The starting design was an 88-residue minibinder that laid its first and third helices against a DUF2604 domain-containing protein from Hyphomicrobiales.

Target sequence: MKKPDKTSPEATAHATGSKNKVTLTIVVNGEPVSVEANLNAPLNTVITKALAESGNVGQPPENWELKDEAGNVLDASKKIGDLGLASGVKLFLSLKAGAAG

Starting binder: SKFSKKEEEKELKLFNKYFDIIFQRFVYYQRKIKQSSGKEMEKLVKDFEKEAEKLIKKISYKDYKEELEDYMRINLRRLRKLVKKKNN

Folding the sequences together gives this model.
């Protein structure tokens, strides 16, 4: 199993890096993916990137929701920086109730 | 960047719109590549890149522009892997 996500994007591009970036671990159907996002961007960009990284293209991003470890649904329209999410935080991505492929 | 609150809100709406469009175009090109072969697959990857770049150029706010570029690169990697897998 190769581990390019932990060493490639941040190690090569951002050693001297942007201060407005955060890296989040997004669990999609039990599989973690690493997503780098800009704190000034809305959280829904994380949903879209995580779906891309995990190969999930059957449902549009608006049918998915992000939850924290406590199970609280996060407001995906908010800026990531306004949610207080630290680098390395783990969030859980799943289809909303009633969404069907 | 020296964007006013009103200007940033306008850029955010464009960003959200273009992020959604790039997602939809990725799905389209992924399907087209699955249905094609040979040099046509490589042309389809380049067409996706060109379409995404045209949208990205319309974003002035640096943070959002960089996010779209990153998203485009993620999707390009996915399309190139698909081409490589099909060429095997």

On binder helix 1, Leu12, Phe15, Phe19, Phe23 and Phe26 formed a hydrophobic stripe across the target from Pro42 to Pro61. Helix 3 was more polar: its Asp63 and Tyr64 hydrogen-bonded to target Asn40, Glu67 and Asp70 paired with target Lys49, and Arg77 with target Glu53, while its Tyr71 and Ile74 rested on a target helix. All structures and binding changes described here were computed, not measured at the bench. Each design was compared with its parent, the best design up to that point.

## Design 1: Phe26

Applied to the starting binder, Phe26 to Leu was predicted to favor binding strongly. The ring had packed against target Val57, which leucine only grazed. Elsewhere, binder Tyr71 gained contact with target Ala52, and binder Asp20 approached the like-charged target Glu62. The smaller side chain may have let the helices settle better. This design became the parent.

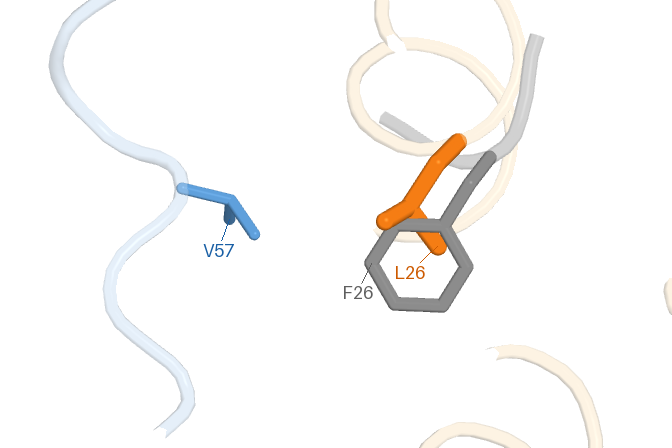
Phe26 to Leu beside target Val57, with the old side chain gray, the new one orange and the target's residues blue. These views use one predicted model apiece and draw its polar contacts as dashes; some don't hold up in repeat predictions, and the text doesn't count them.

## Design 2: Arg78

With Arg78 to Glu installed, the design was expected to be an inferior binder. Arginine had skimmed target residues Ala52 to Gly55, whereas glutamate brushed only Ala52. An acid near target Glu53 was probably unwelcome, despite a new salt bridge between binder Glu8 and target Lys79. The parent was kept.

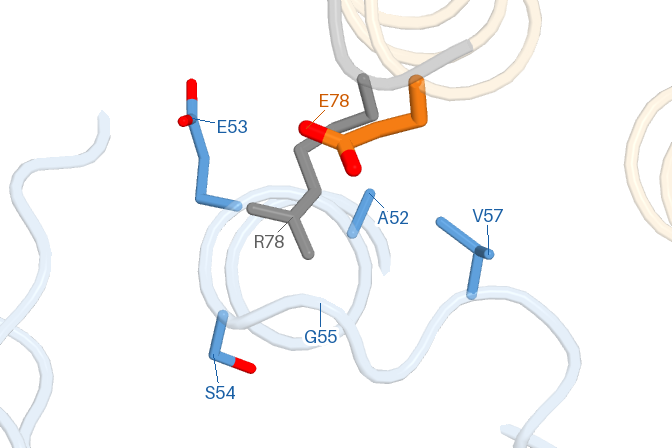
Arg78 to Glu near target Ala52, Glu53, Ser54 and Gly55.

## Design 3: Glu67 and Arg78

The binder bearing Glu67 to Trp and Arg78 to Met was modelled to hold the target far worse than the parent. Besides pairing with target Lys49, Glu67 had lain against target Ala37 and Asn38 and hydrogen-bonded to the latter's backbone; Arg78 had made only glancing contacts. The new design could not be placed reliably, leaving each replacement's share unclear. Neither was retained.

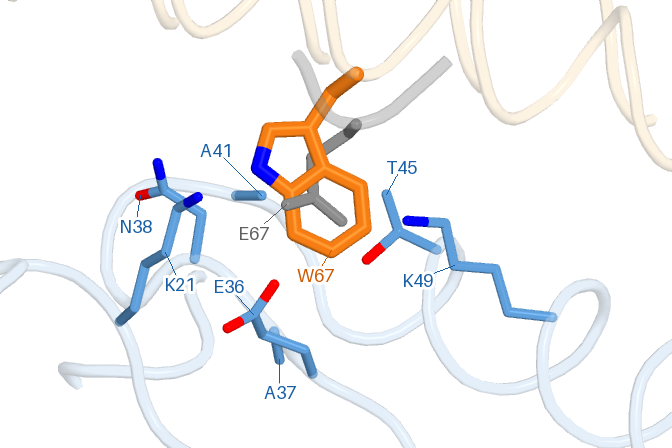
Glu67 to Trp among target Ala37, Asn38 and Lys49.

## Design 4: Glu67

With Glu67 to His applied alone, predicted binding was greatly reduced. No dependable arrangement of the complex emerged, but a mostly neutral ring would presumably be a poor substitute for a carboxylate beside target Lys49. Glutamate stayed.

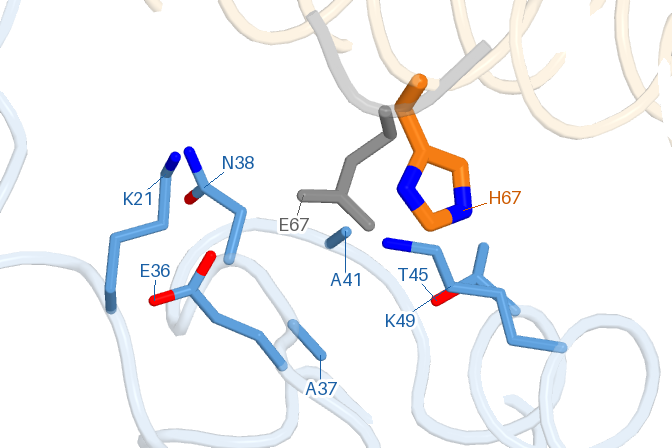
Glu67 to His among target Ala37, Asn38 and Lys49.

## Design 5: Lys13 and Lys17

Together, Lys13 to Val and Lys17 to Ser boosted computed affinity. Neither helix 1 position touched the target steadily before or after, so the contacts did not explain the gain, and neither replacement could be credited alone. Both passed into the new parent.

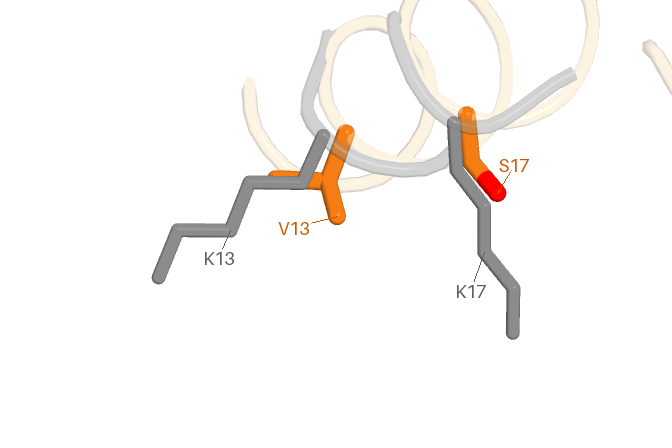
Lys13 to Val and Lys17 to Ser, with no target residue near enough to be drawn.

## Design 6: Asp20

Applied to the parent, Asp20 to Ser was roughly neutral for predicted binding. Neither side chain kept a stable contact with the target, suggesting that the aspartate's earlier approach to target Glu62 mattered little. The replacement was not carried forward.

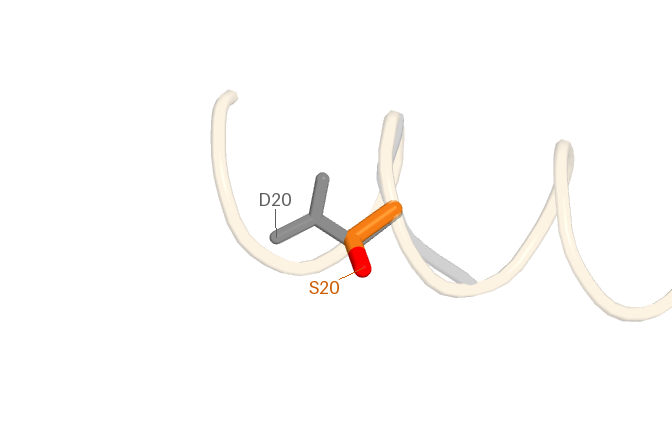
Asp20 to Ser, with no target residue near enough to be drawn.

## Design 7: Glu67

With Glu67 to Gln in place, the design was predicted to be a far poorer binder, and its position on the target became uncertain. Glutamine preserves the size of glutamate and can still form hydrogen bonds, but lacks the charge. Like histidine, it pointed to the salt bridge with target Lys49 as the likely requirement. The parent stood.

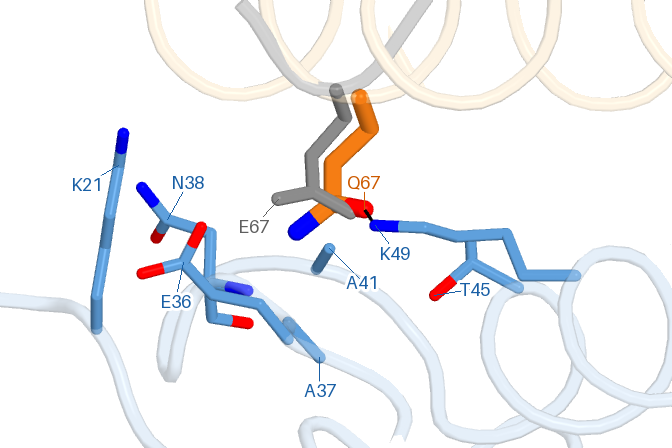
Glu67 to Gln among target Ala37, Asn38 and Lys49.

## Design 8: Glu66

The binder bearing Glu66 to Asp was expected to stick about as well as the parent. The shorter acid gave up a salt bridge to target Lys21 and found no lasting partner, so that particular pairing appeared dispensable. The parent kept Glu66.

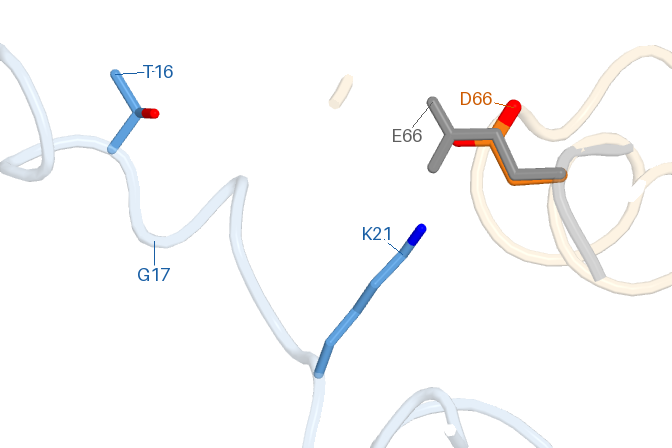
Glu66 to Asp near target Thr16, Gly17 and Lys21.

## Design 9: Phe23

With Phe23 to Ala applied, modelled binding fell sharply. The ring had covered target Val57, Pro60 and Pro61, of which the methyl group reached only Pro61. Binder Phe19 and Tyr71 also lost their packing against target Lys49, suggesting that the ring both buried nonpolar surface and helped seat its neighbours. Phenylalanine was retained.

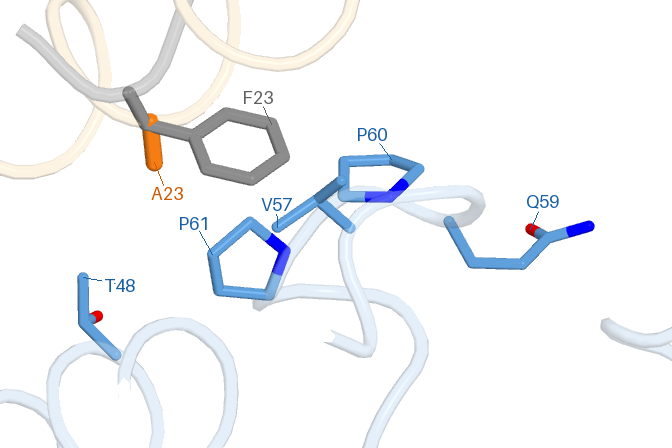
Phe23 to Ala beside target Val57, Pro60 and Pro61.

## Design 10: Asp70

The Asp70 to Glu replacement compromised predicted affinity. Aspartate had paired with target Lys49, whereas the longer acid lay near target Glu36. This apparent exchange of attraction for repulsion seemed to outweigh new packing by binder Phe23 on target Thr48 and Leu51, and by binder Val27 on target Val57. The design was set aside.

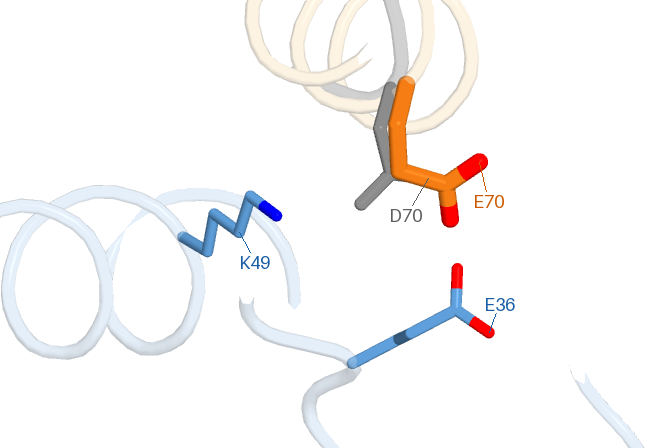
Asp70 to Glu with target Glu36 and Lys49.

## Design 11: Asp63 and Glu66

Applied together, Asp63 to Ser and Glu66 to His strongly disfavored computed binding. The binder sat differently: position 63 lost its packing on target Asn38 and hydrogen bond to target Asn40, merely brushing target Ala13 and His14, and histidine did not replace the bridge to target Lys21. Losing either acid, or both, may have been responsible. The parent was unchanged.

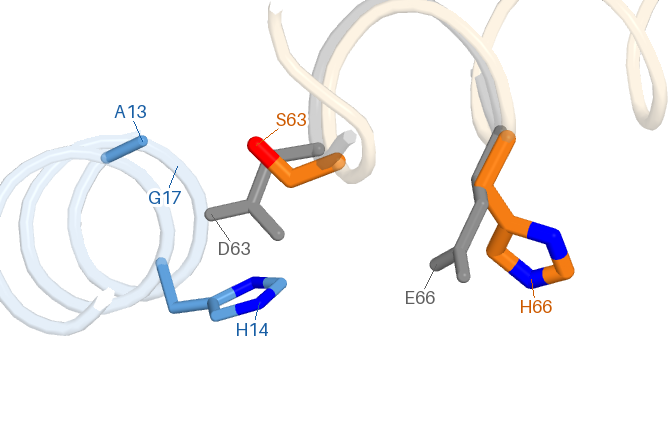
Asp63 to Ser and Glu66 to His near target Ala13, His14 and Gly17, with the old binder laid onto the new pose.

## Design 12: Tyr71

With Tyr71 to Arg installed, the design was expected to prove a much weaker binder. Tyrosine had rested on target Thr48, Lys49 and Ala52, while the arginine variant yielded no trustworthy placement. A positive charge probably suited neither this largely nonpolar contact nor the adjacent lysine. Arginine was not adopted.

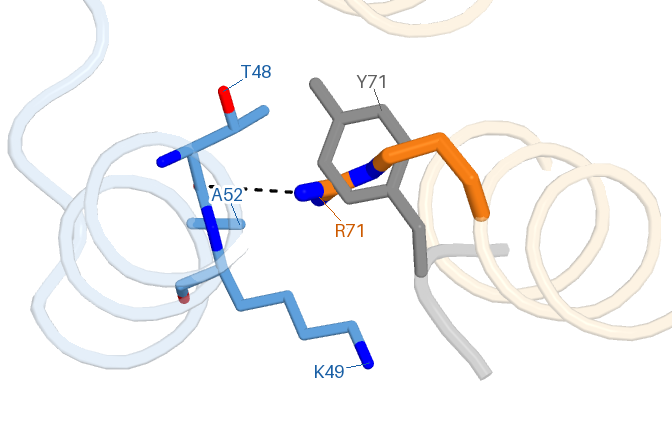
Tyr71 to Arg facing target Thr48, Lys49 and Ala52.

## Design 13: Glu66

The binder carrying Glu66 to Asn was predicted to adhere far worse than the parent. The bridge to target Lys21 vanished and the binder shifted. Its Tyr64 gained packing on target Asn40, but its Phe23 left target Pro60, its Asp63 no longer packed on target Asn38, and its Asp70 lost the bridge to target Lys49. Since the similarly sized aspartate had been tolerated, negative charge seemed to matter more here than a direct contact. The parent remained.

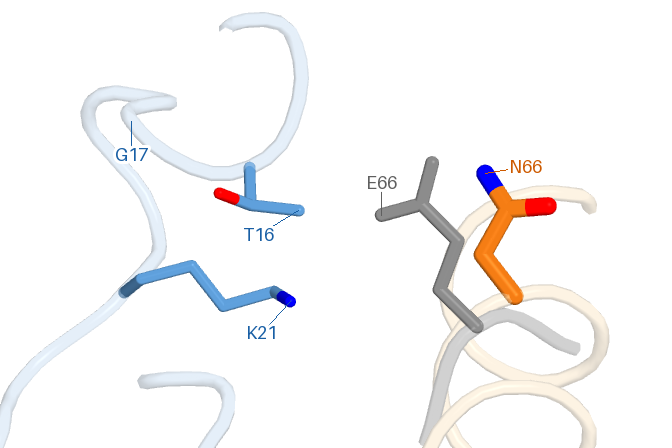
Glu66 to Asn near target Thr16, Gly17 and Lys21.

## Design 14: Tyr64 and Arg77

With Tyr64 to Glu and Arg77 to Met applied, computed binding was much diminished. In the parent, tyrosine had only lightly touched target Asn40 and Ala41; glutamate hydrogen-bonded to target Asn20 and Asn38 in a different binding arrangement. Methionine forfeited the salt bridge to target Glu53. The two effects could not be separated, and both replacements were dropped.

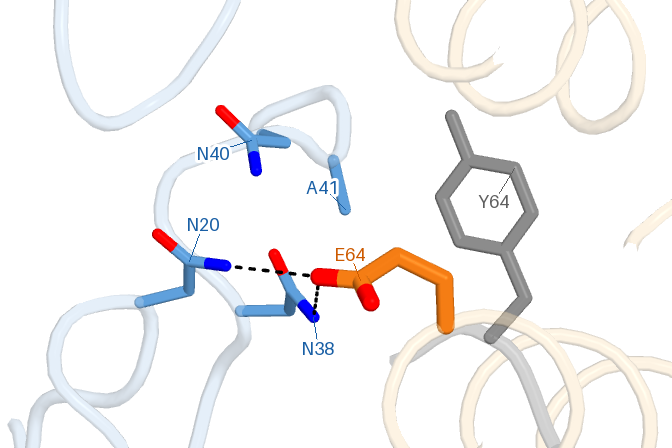
Tyr64 to Glu among target Asn20, Asn38, Asn40 and Ala41.

## Design 15: Val27 and Arg77

Combining Val27 to Met with Arg77 to His severely compromised modelled affinity. Methionine packed on target Val57, which valine had scarcely reached, and binder Arg78 settled on target Gly55. Binder Phe23 traded target Pro60 for Thr48 and Leu51. Histidine, however, lost the bridge to target Glu53, a plausible cause although never tested alone. Neither replacement was kept.

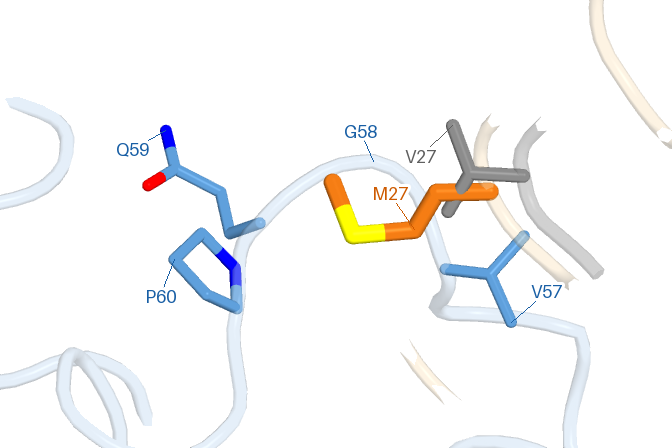
Val27 to Met beside target Val57, Gly58, Gln59 and Pro60.

## Design 16: Tyr71

Applied to the parent, Tyr71 to Leu was predicted to favor binding. Where tyrosine had spanned target Thr48, Lys49 and Ala52, leucine packed only on Thr48. Binder Phe23 left target Pro60 and gained Thr48, Leu51 and Ala52, while binder Glu67 lost its hydrogen bond to the target Asn38 backbone. Unlike arginine, leucine kept the site nonpolar, and it may have made room for Phe23. The replacement was carried forward.

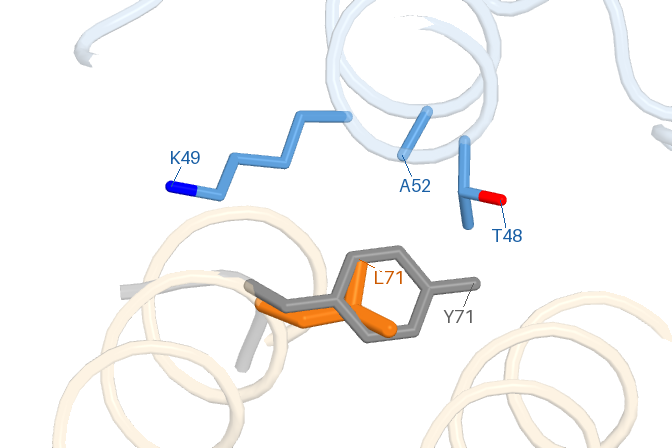
Tyr71 to Leu facing target Thr48, Lys49 and Ala52.

## What the predictions favored

Design 16 was the best overall, combining Phe26 to Leu, Lys13 to Val, Lys17 to Ser and Tyr71 to Leu. It was predicted to bind far better than the starting design, through a confidently modelled interface.

Final binder: SKFSKKEEEKELVLFNSYFDIIFQRLVYYQRKIKQSSGKEMEKLVKDFEKEAEKLIKKISYKDYKEELEDLMRINLRRLRKLVKKKNN

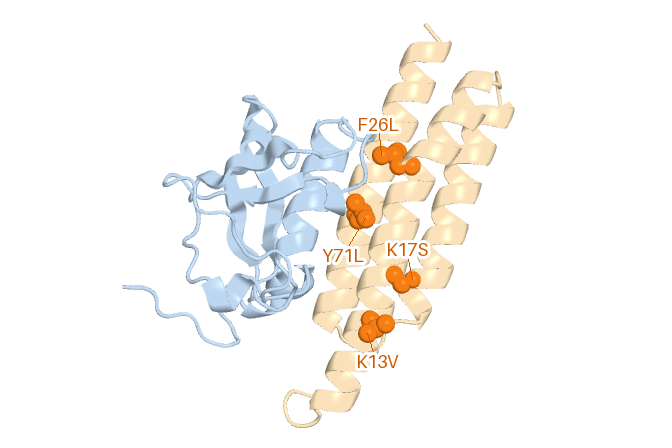
The whole final complex, with the target pale blue, the binder pale orange and the side chains that differ from the start as orange spheres.

The predictions favored a hydrophobic centre edged with complementary charges. Binder Leu12, Phe15, Phe19 and Ile74 followed the target from Pro42 along its helix, and binder Val27 met target Val57. The large ring of binder Phe23 was much preferred to alanine, yet leucine outperformed the original aromatics at binder positions 26 and 71, so fit appeared to count for more than bulk.

Around that centre, they favored binder Glu67 and the short Asp70 facing target Lys49, with an acid of either length at binder position 66. Binder Asp63 and Tyr64 near target Asn40, and binder Arg77 opposite target Glu53, also seemed worth preserving, though they were changed only in paired replacements. The binder changes to avoid, by these predictions, were neutralizing position 66 or 67, lengthening Asp70, truncating Phe23, and placing a positive charge at 71 or a negative one at 78.